A two-helix minibinder against a Bacillota nucleotidyltransferase domain

A tryptophan on one of the target's helices lay near the middle of the binding site, with a strand nearby and several acidic residues and tyrosines farther out. The target was a nucleotidyltransferase domain-containing protein from Bacillota, and the binder was a 64-residue miniprotein with two helices. All structures and outcomes here were computed, and none was tested by experiment.

Target sequence: MYVWNREGGTAVCTKNDLKTILKKITAVYRSVYGEDIVKIVLYGSYARGDYQNDPDIDVVAIVRGERQDLQERLKKVWDVSSDLELEYETIVSPTVIPFGEYEKYKDDLPYYRNIQNEGVDIVA

Starting binder: NIIEEIIKEIIQAFDDYMIDKIFEKIRRYREAGGDPDELAEAIAAMVARHLRRLLRMLRRILKP

Each design changed the template, meaning the best binder so far, and was compared with it. Residues joined to an arrow are always the binder's.

The first design combined I10→V + Y17→Q + R60→D. I10 had grazed the target's R67 and Q71, Y17 had lain against its K75 and W78 and hydrogen-bonded to D79, and R60 had paired with its D58 and touched Y111. The predicted outcome was a large loss of affinity. No reliable binding arrangement emerged, and no single change could be blamed.

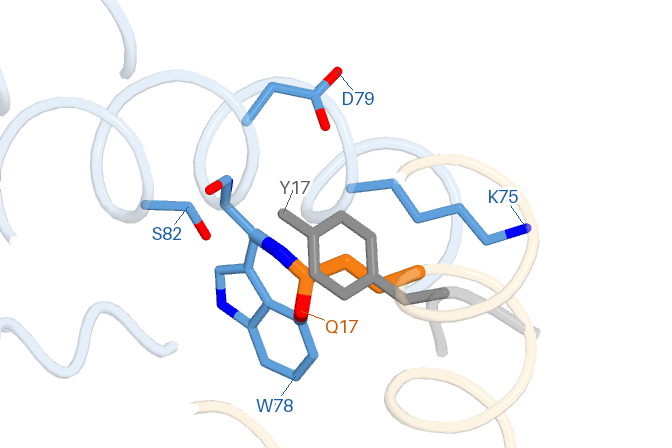
Y17→Q beside target K75, W78 and D79, with the old side chain gray, the new one orange and target residues blue. Here and below, any dashes link polar atoms that lie close in one sampled model; the text goes by what most predictions agree on, which may be fewer bonds.

R56→H, on the second helix, replaced an arginine salt-bridged to the target's D56. After this change the binder was predicted to bind more tightly, and it became the template. The histidine lay against the target's D56 and D58 and hydrogen-bonded to them, suggesting that a compact polar ring fitted this acidic patch better than a long, flexible cation.

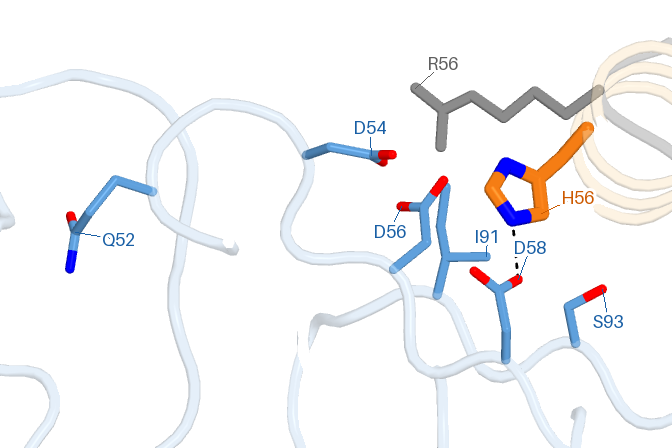
R56→H with target D54, D56 and D58.

R60→N removed salt bridges to the target's D54 and D58 from a position that also touched Y111. Predicted binding improved, and the change was kept. Asparagine retained the Y111 contact and hydrogen-bonded to D58, perhaps at a lower cost in side-chain freedom.

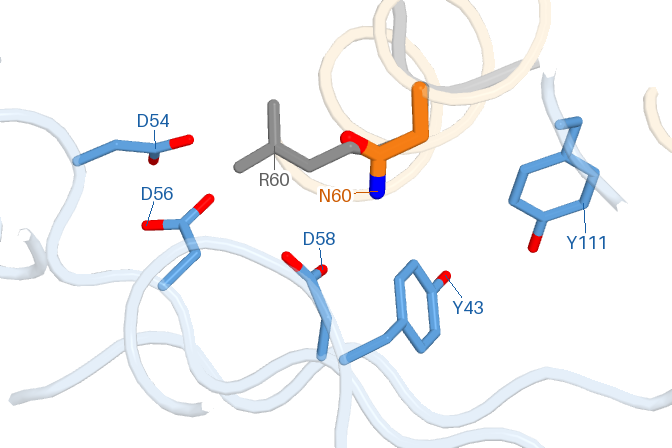
R60→N with target D54, D58 and Y111.

D16→E lengthened an acid lying near the target's like-charged E72. Here predicted binding stayed steady, and the template stood. Glutamate, still near E72, gained a salt bridge to the target's K75 while binder D20 lost its own, apparently an even trade.

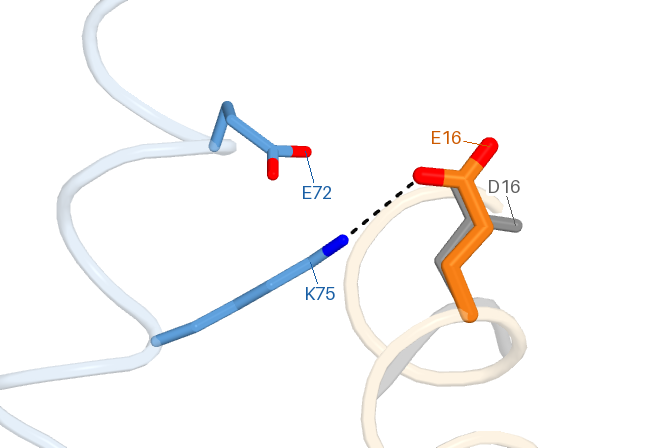
D16→E with target E72 and K75.

Y17→N replaced the tyrosine that rested on the target's K75 and W78 and hydrogen-bonded to the side chain and backbone of D79. This variant was predicted to bind far less tightly than the template. Asparagine still touched K75 and W78 but lost the hydrogen bonds, probably lacking both the reach and the broad face of tyrosine.

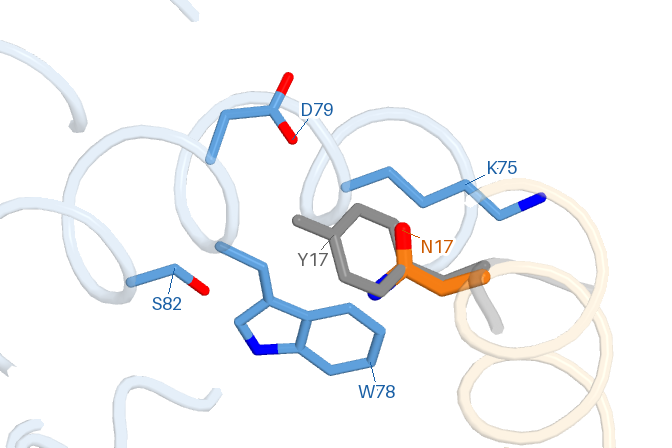
Y17→N with target K75, W78 and D79.

H56→R restored arginine where histidine had hydrogen-bonded to the target's D56 and D58. As a result, predicted affinity decreased, and histidine stayed. Arginine formed salt bridges with the target's D54, D56 and D58 but no longer nestled against D58, so close fit seemed to matter more than charge.

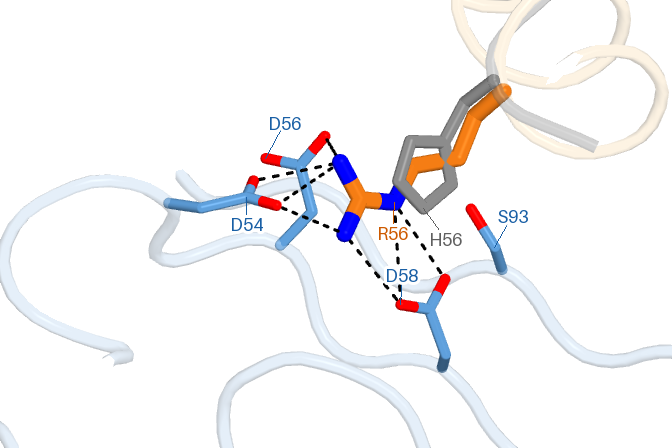
H56→R with target D54, D56 and D58.

Y17→P exchanged the tyrosine in contact with the target's K75, W78 and D79 for proline. The prediction was a large loss of affinity. The complex had no dependable pose, plausibly because proline both removed those contacts and disturbed the helix.

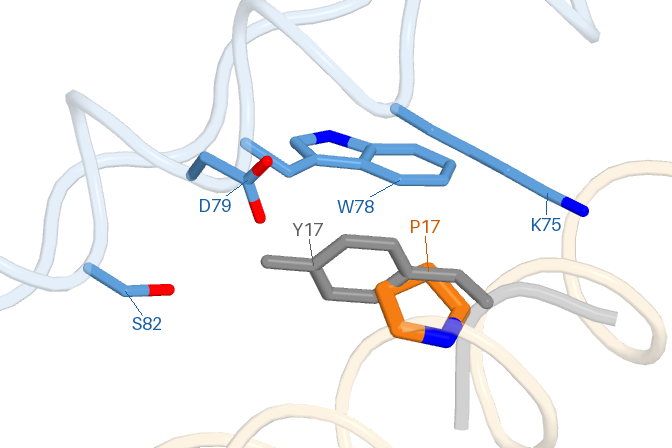
Y17→P with target K75, W78 and D79.

I2→V shortened a residue resting on the target's Y105. Afterwards the binder was expected to bind as before, and the template was retained. Valine kept the contact, so the missing methyl group evidently contributed little.

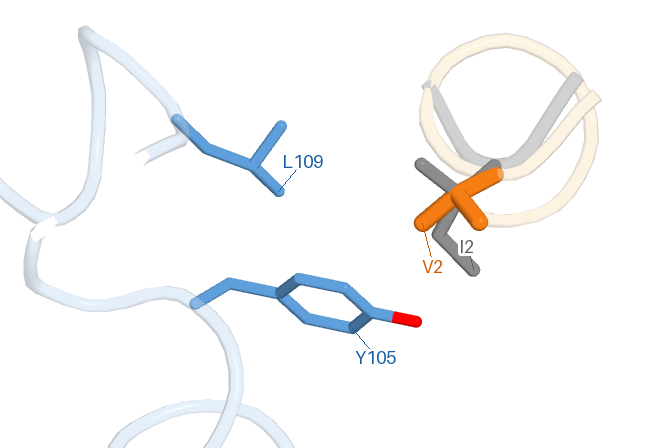
I2→V with target Y105 and L109.

I61→L altered the branching of a side chain lying on the target's Y111. Predicted binding held, and isoleucine stayed. Leucine met the same ring, which appeared indifferent to the difference in shape.

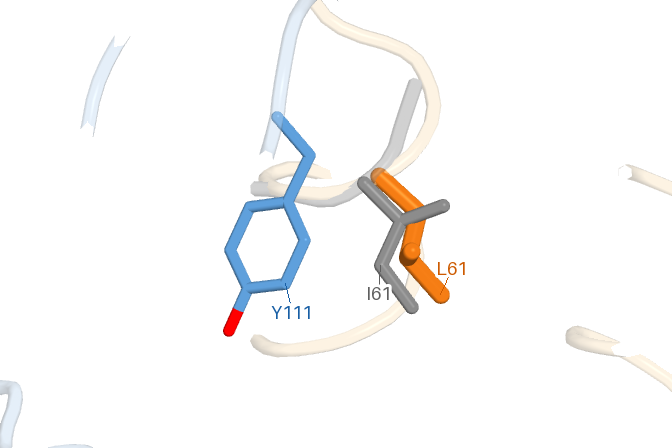
I61→L with target Y111.

A13→T enlarged an alanine touching the target's Q71. Here the change raised predicted binding and entered the template. Threonine hydrogen-bonded to Q71 and reached the target's K75 and W78, while binder Y17 gained a bond to the W78 backbone. The threonine's hydroxyl and methyl groups probably suited this partly polar, partly hydrophobic spot.

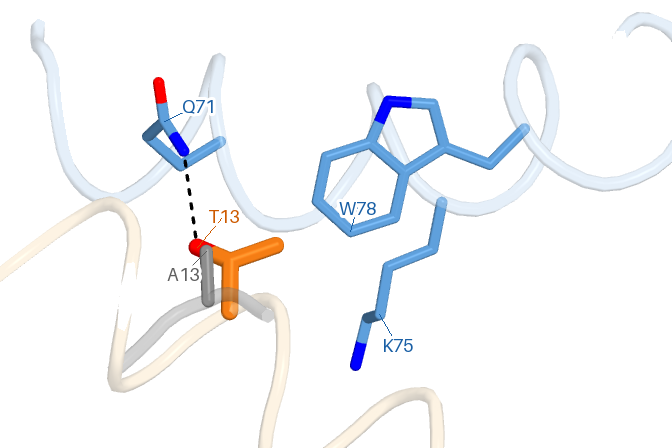
A13→T with target Q71, K75 and W78.

I61→E + K63→Y changed the isoleucine on the target's Y111 and a loop lysine near its like-charged R48. The variant was predicted to bind far less tightly than the template. Glutamate still touched Y111, and the backbone of binder residue 63 hydrogen-bonded to the target's N114. A charge against the aromatic ring may have been costly, but the two changes were not separated.

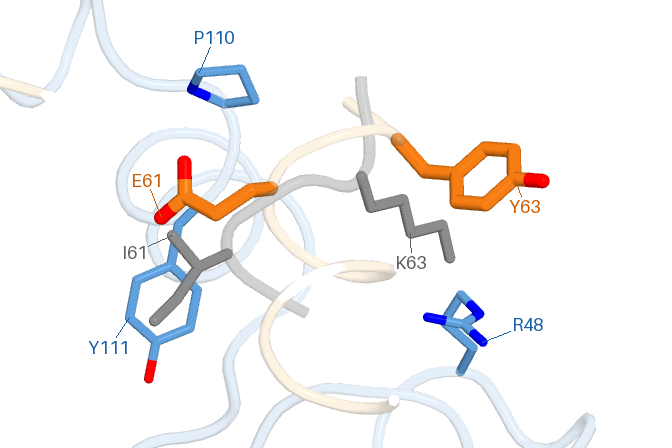
I61→E + K63→Y with target R48, P110 and Y111.

Y17→K put lysine in place of the tyrosine that covered the target's K75 and W78 and hydrogen-bonded to W78 and D79. Predicted affinity fell sharply as a result. Lysine touched W78 and paired with D79 but lost K75 and the backbone bonds. As with asparagine and proline, what it probably lacked was a rigid ring tipped with a hydroxyl.

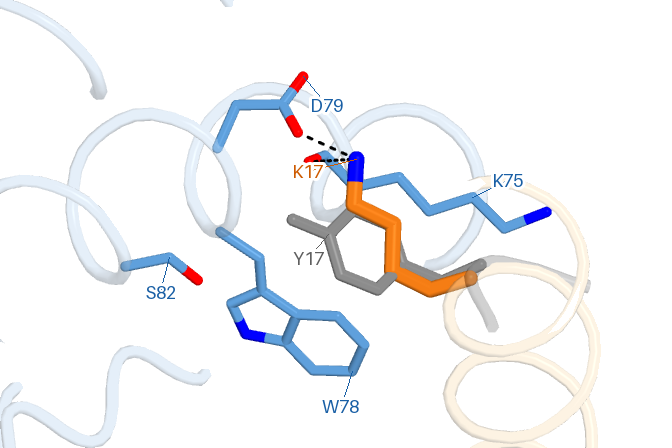
Y17→K with target K75, W78 and D79.

I61→H set a polar ring where isoleucine had met the target's Y111. The predicted outcome was no real change in affinity, and the template stood. Histidine kept that contact, suggesting some tolerance for uncharged side chains here.

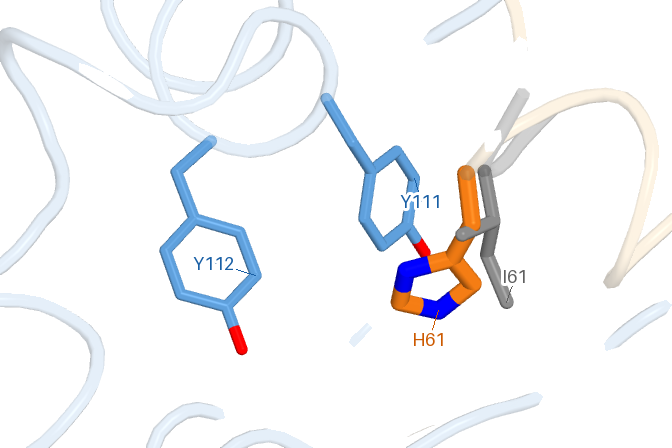
I61→H with target Y111 and Y112.

I10→F + D20→E + M57→I involved both helices. I10 had only brushed the target's Q71 and D20 its K75, while M57 had contacted its W78 and T95. After these changes the binder was predicted to bind more tightly, and all three were carried forward. Phenylalanine reached Q71, L74 and T95, glutamate formed a salt bridge with K75 despite nearby E72, and isoleucine kept T95. Filling space beside L74 was a plausible benefit, although no change was tested alone.

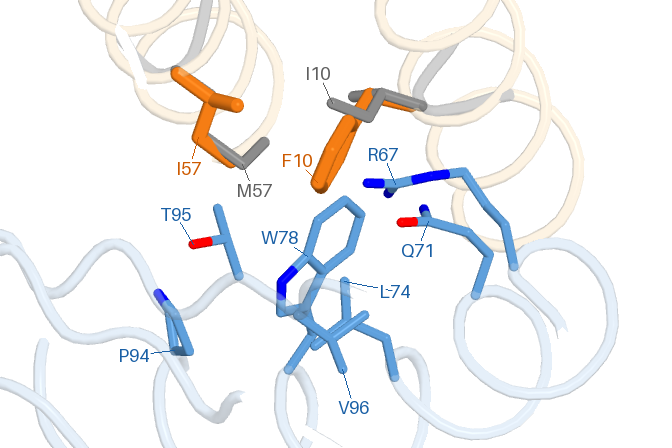
I10→F and M57→I with target Q71, L74, W78 and T95.

I57→R + N60→Y enlarged the isoleucine on the target's T95 and the asparagine that touched its Y43 and Y111 and hydrogen-bonded to D58. Predicted binding worsened greatly. Arginine hydrogen-bonded to Y43 and Y111, and tyrosine to the target's E118, but the D58 bond vanished and binder F10 left the target's Q71 and L74. The added bulk may have shifted the binder out of place.

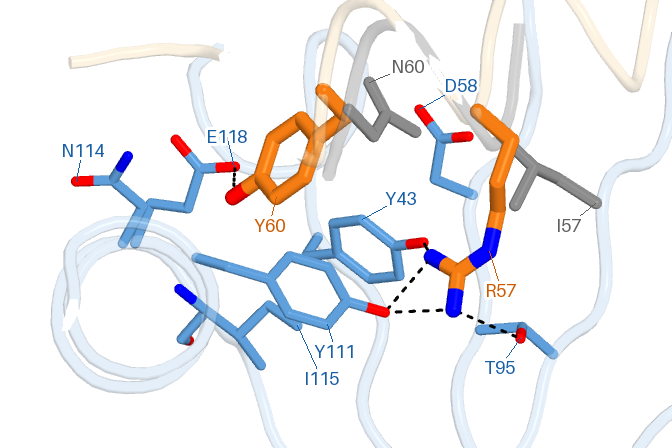
I57→R + N60→Y with target Y43, D58, T95, Y111 and E118.

E9→D + T13→N changed a glutamate lying on the target's R67 and Q71 and the threonine that hydrogen-bonded to Q71 and touched W78. Here the pair lowered predicted binding sharply. Aspartate kept only R67, asparagine touched Q71 without the hydrogen bond, and binder F10 slid from the target's Q71, L74 and T95 onto W78. The first helix seemed to have lost its seating.

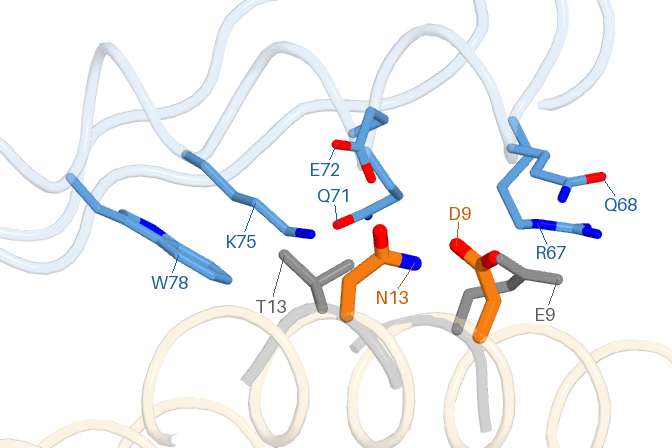
E9→D + T13→N with target R67, Q71 and W78.

I3→T + R53→M replaced an isoleucine on the target's L109 and an arginine that lay on its W78 and S93 and paired with E85. This variant was predicted to bind more tightly and became the template. Threonine scarcely reached L109, methionine kept W78 and S93, and binder F14 came into contact with W78. A nonpolar neighbor may have suited the tryptophan, though the credit could not be divided.

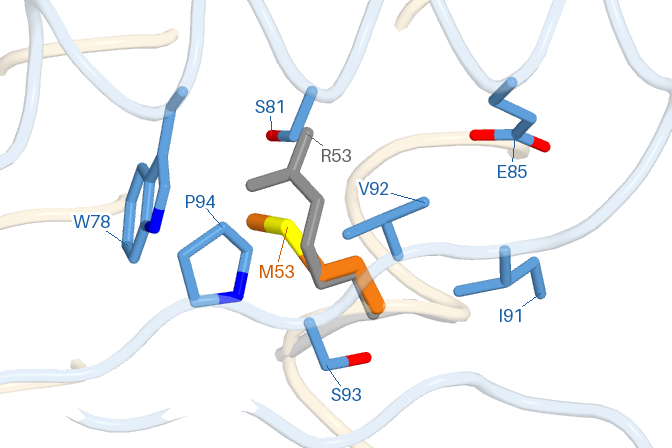
R53→M with target W78, E85 and S93.

F14→A + L39→V trimmed a phenylalanine on the target's W78 and a leucine with no lasting target contact. As a result, predicted affinity decreased. Alanine still touched W78 and valine stayed away from the interface, while binder F10 withdrew from the target's Q71 and L74. Thinner cover for the tryptophan or looser packing within the binder could have been responsible.

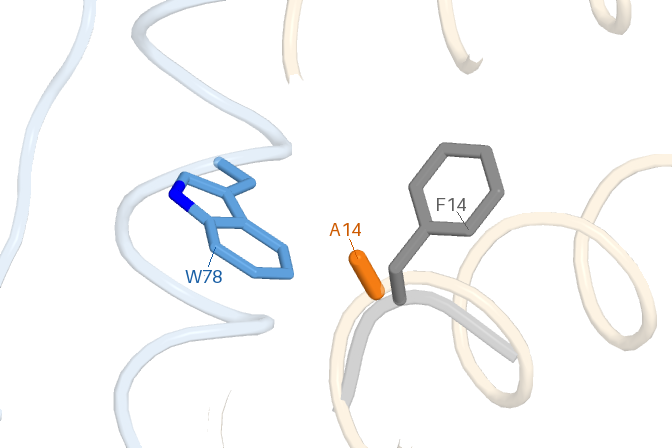
F14→A with target W78.

E9→D, on its own, shortened the glutamate lying on the target's R67 and Q71. The prediction was essentially unchanged affinity, and glutamate stayed. Aspartate kept these contacts and added a salt bridge to R67. This pointed to T13→N, alone or in combination, as the cause of the earlier loss, although the template had since changed.

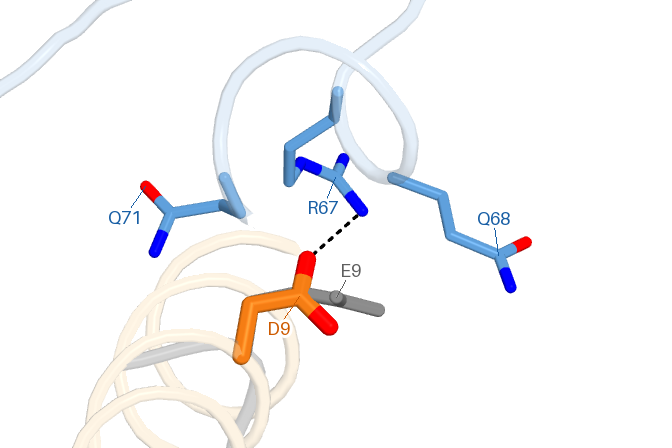
E9→D with target R67, Q68 and Q71.

The best design overall carried I3→T + I10→F + A13→T + D20→E + R53→M + R56→H + M57→I + R60→N. It had a confidently modelled interface and was predicted to bind far better than the starting binder.

Final binder: NITEEIIKEFIQTFDDYMIEKIFEKIRRYREAGGDPDELAEAIAAMVARHLRMLLHILRNILKP

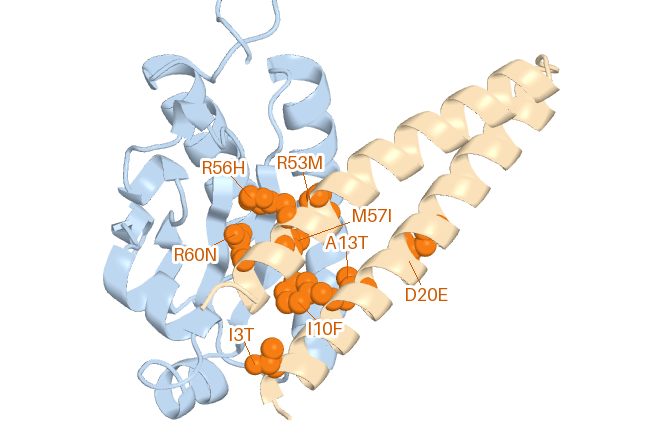
The whole final complex, with the target pale blue, the binder pale orange and side chains that differ from the start as orange spheres.

The predictions favored a binder that enclosed the target's W78 and the helix face around it. Binder position 17 called for tyrosine, resting on K75 and W78 and hydrogen-bonding to D79, and position 13 for threonine, bonded to Q71. Nonpolar side chains completed this region in the best design, with F10 by the target's L74, F14 and M53 by W78, and I57 by T95, although the evidence for each came only from combined changes. At the target's acidic D56 and D58, the predictions preferred compact hydrogen-bonding residues, histidine at binder position 56 and asparagine at 60, to arginine.

Binder positions 2, 9 and 16 accepted conservative changes, and 61 accepted leucine or histidine. The predictions argued against replacing Y17 or relying on added salt bridges at the expense of fit. Less certainly, they also disfavored crowding positions 57 and 60, placing asparagine at 13, and combining an acid at 61 with tyrosine at 63.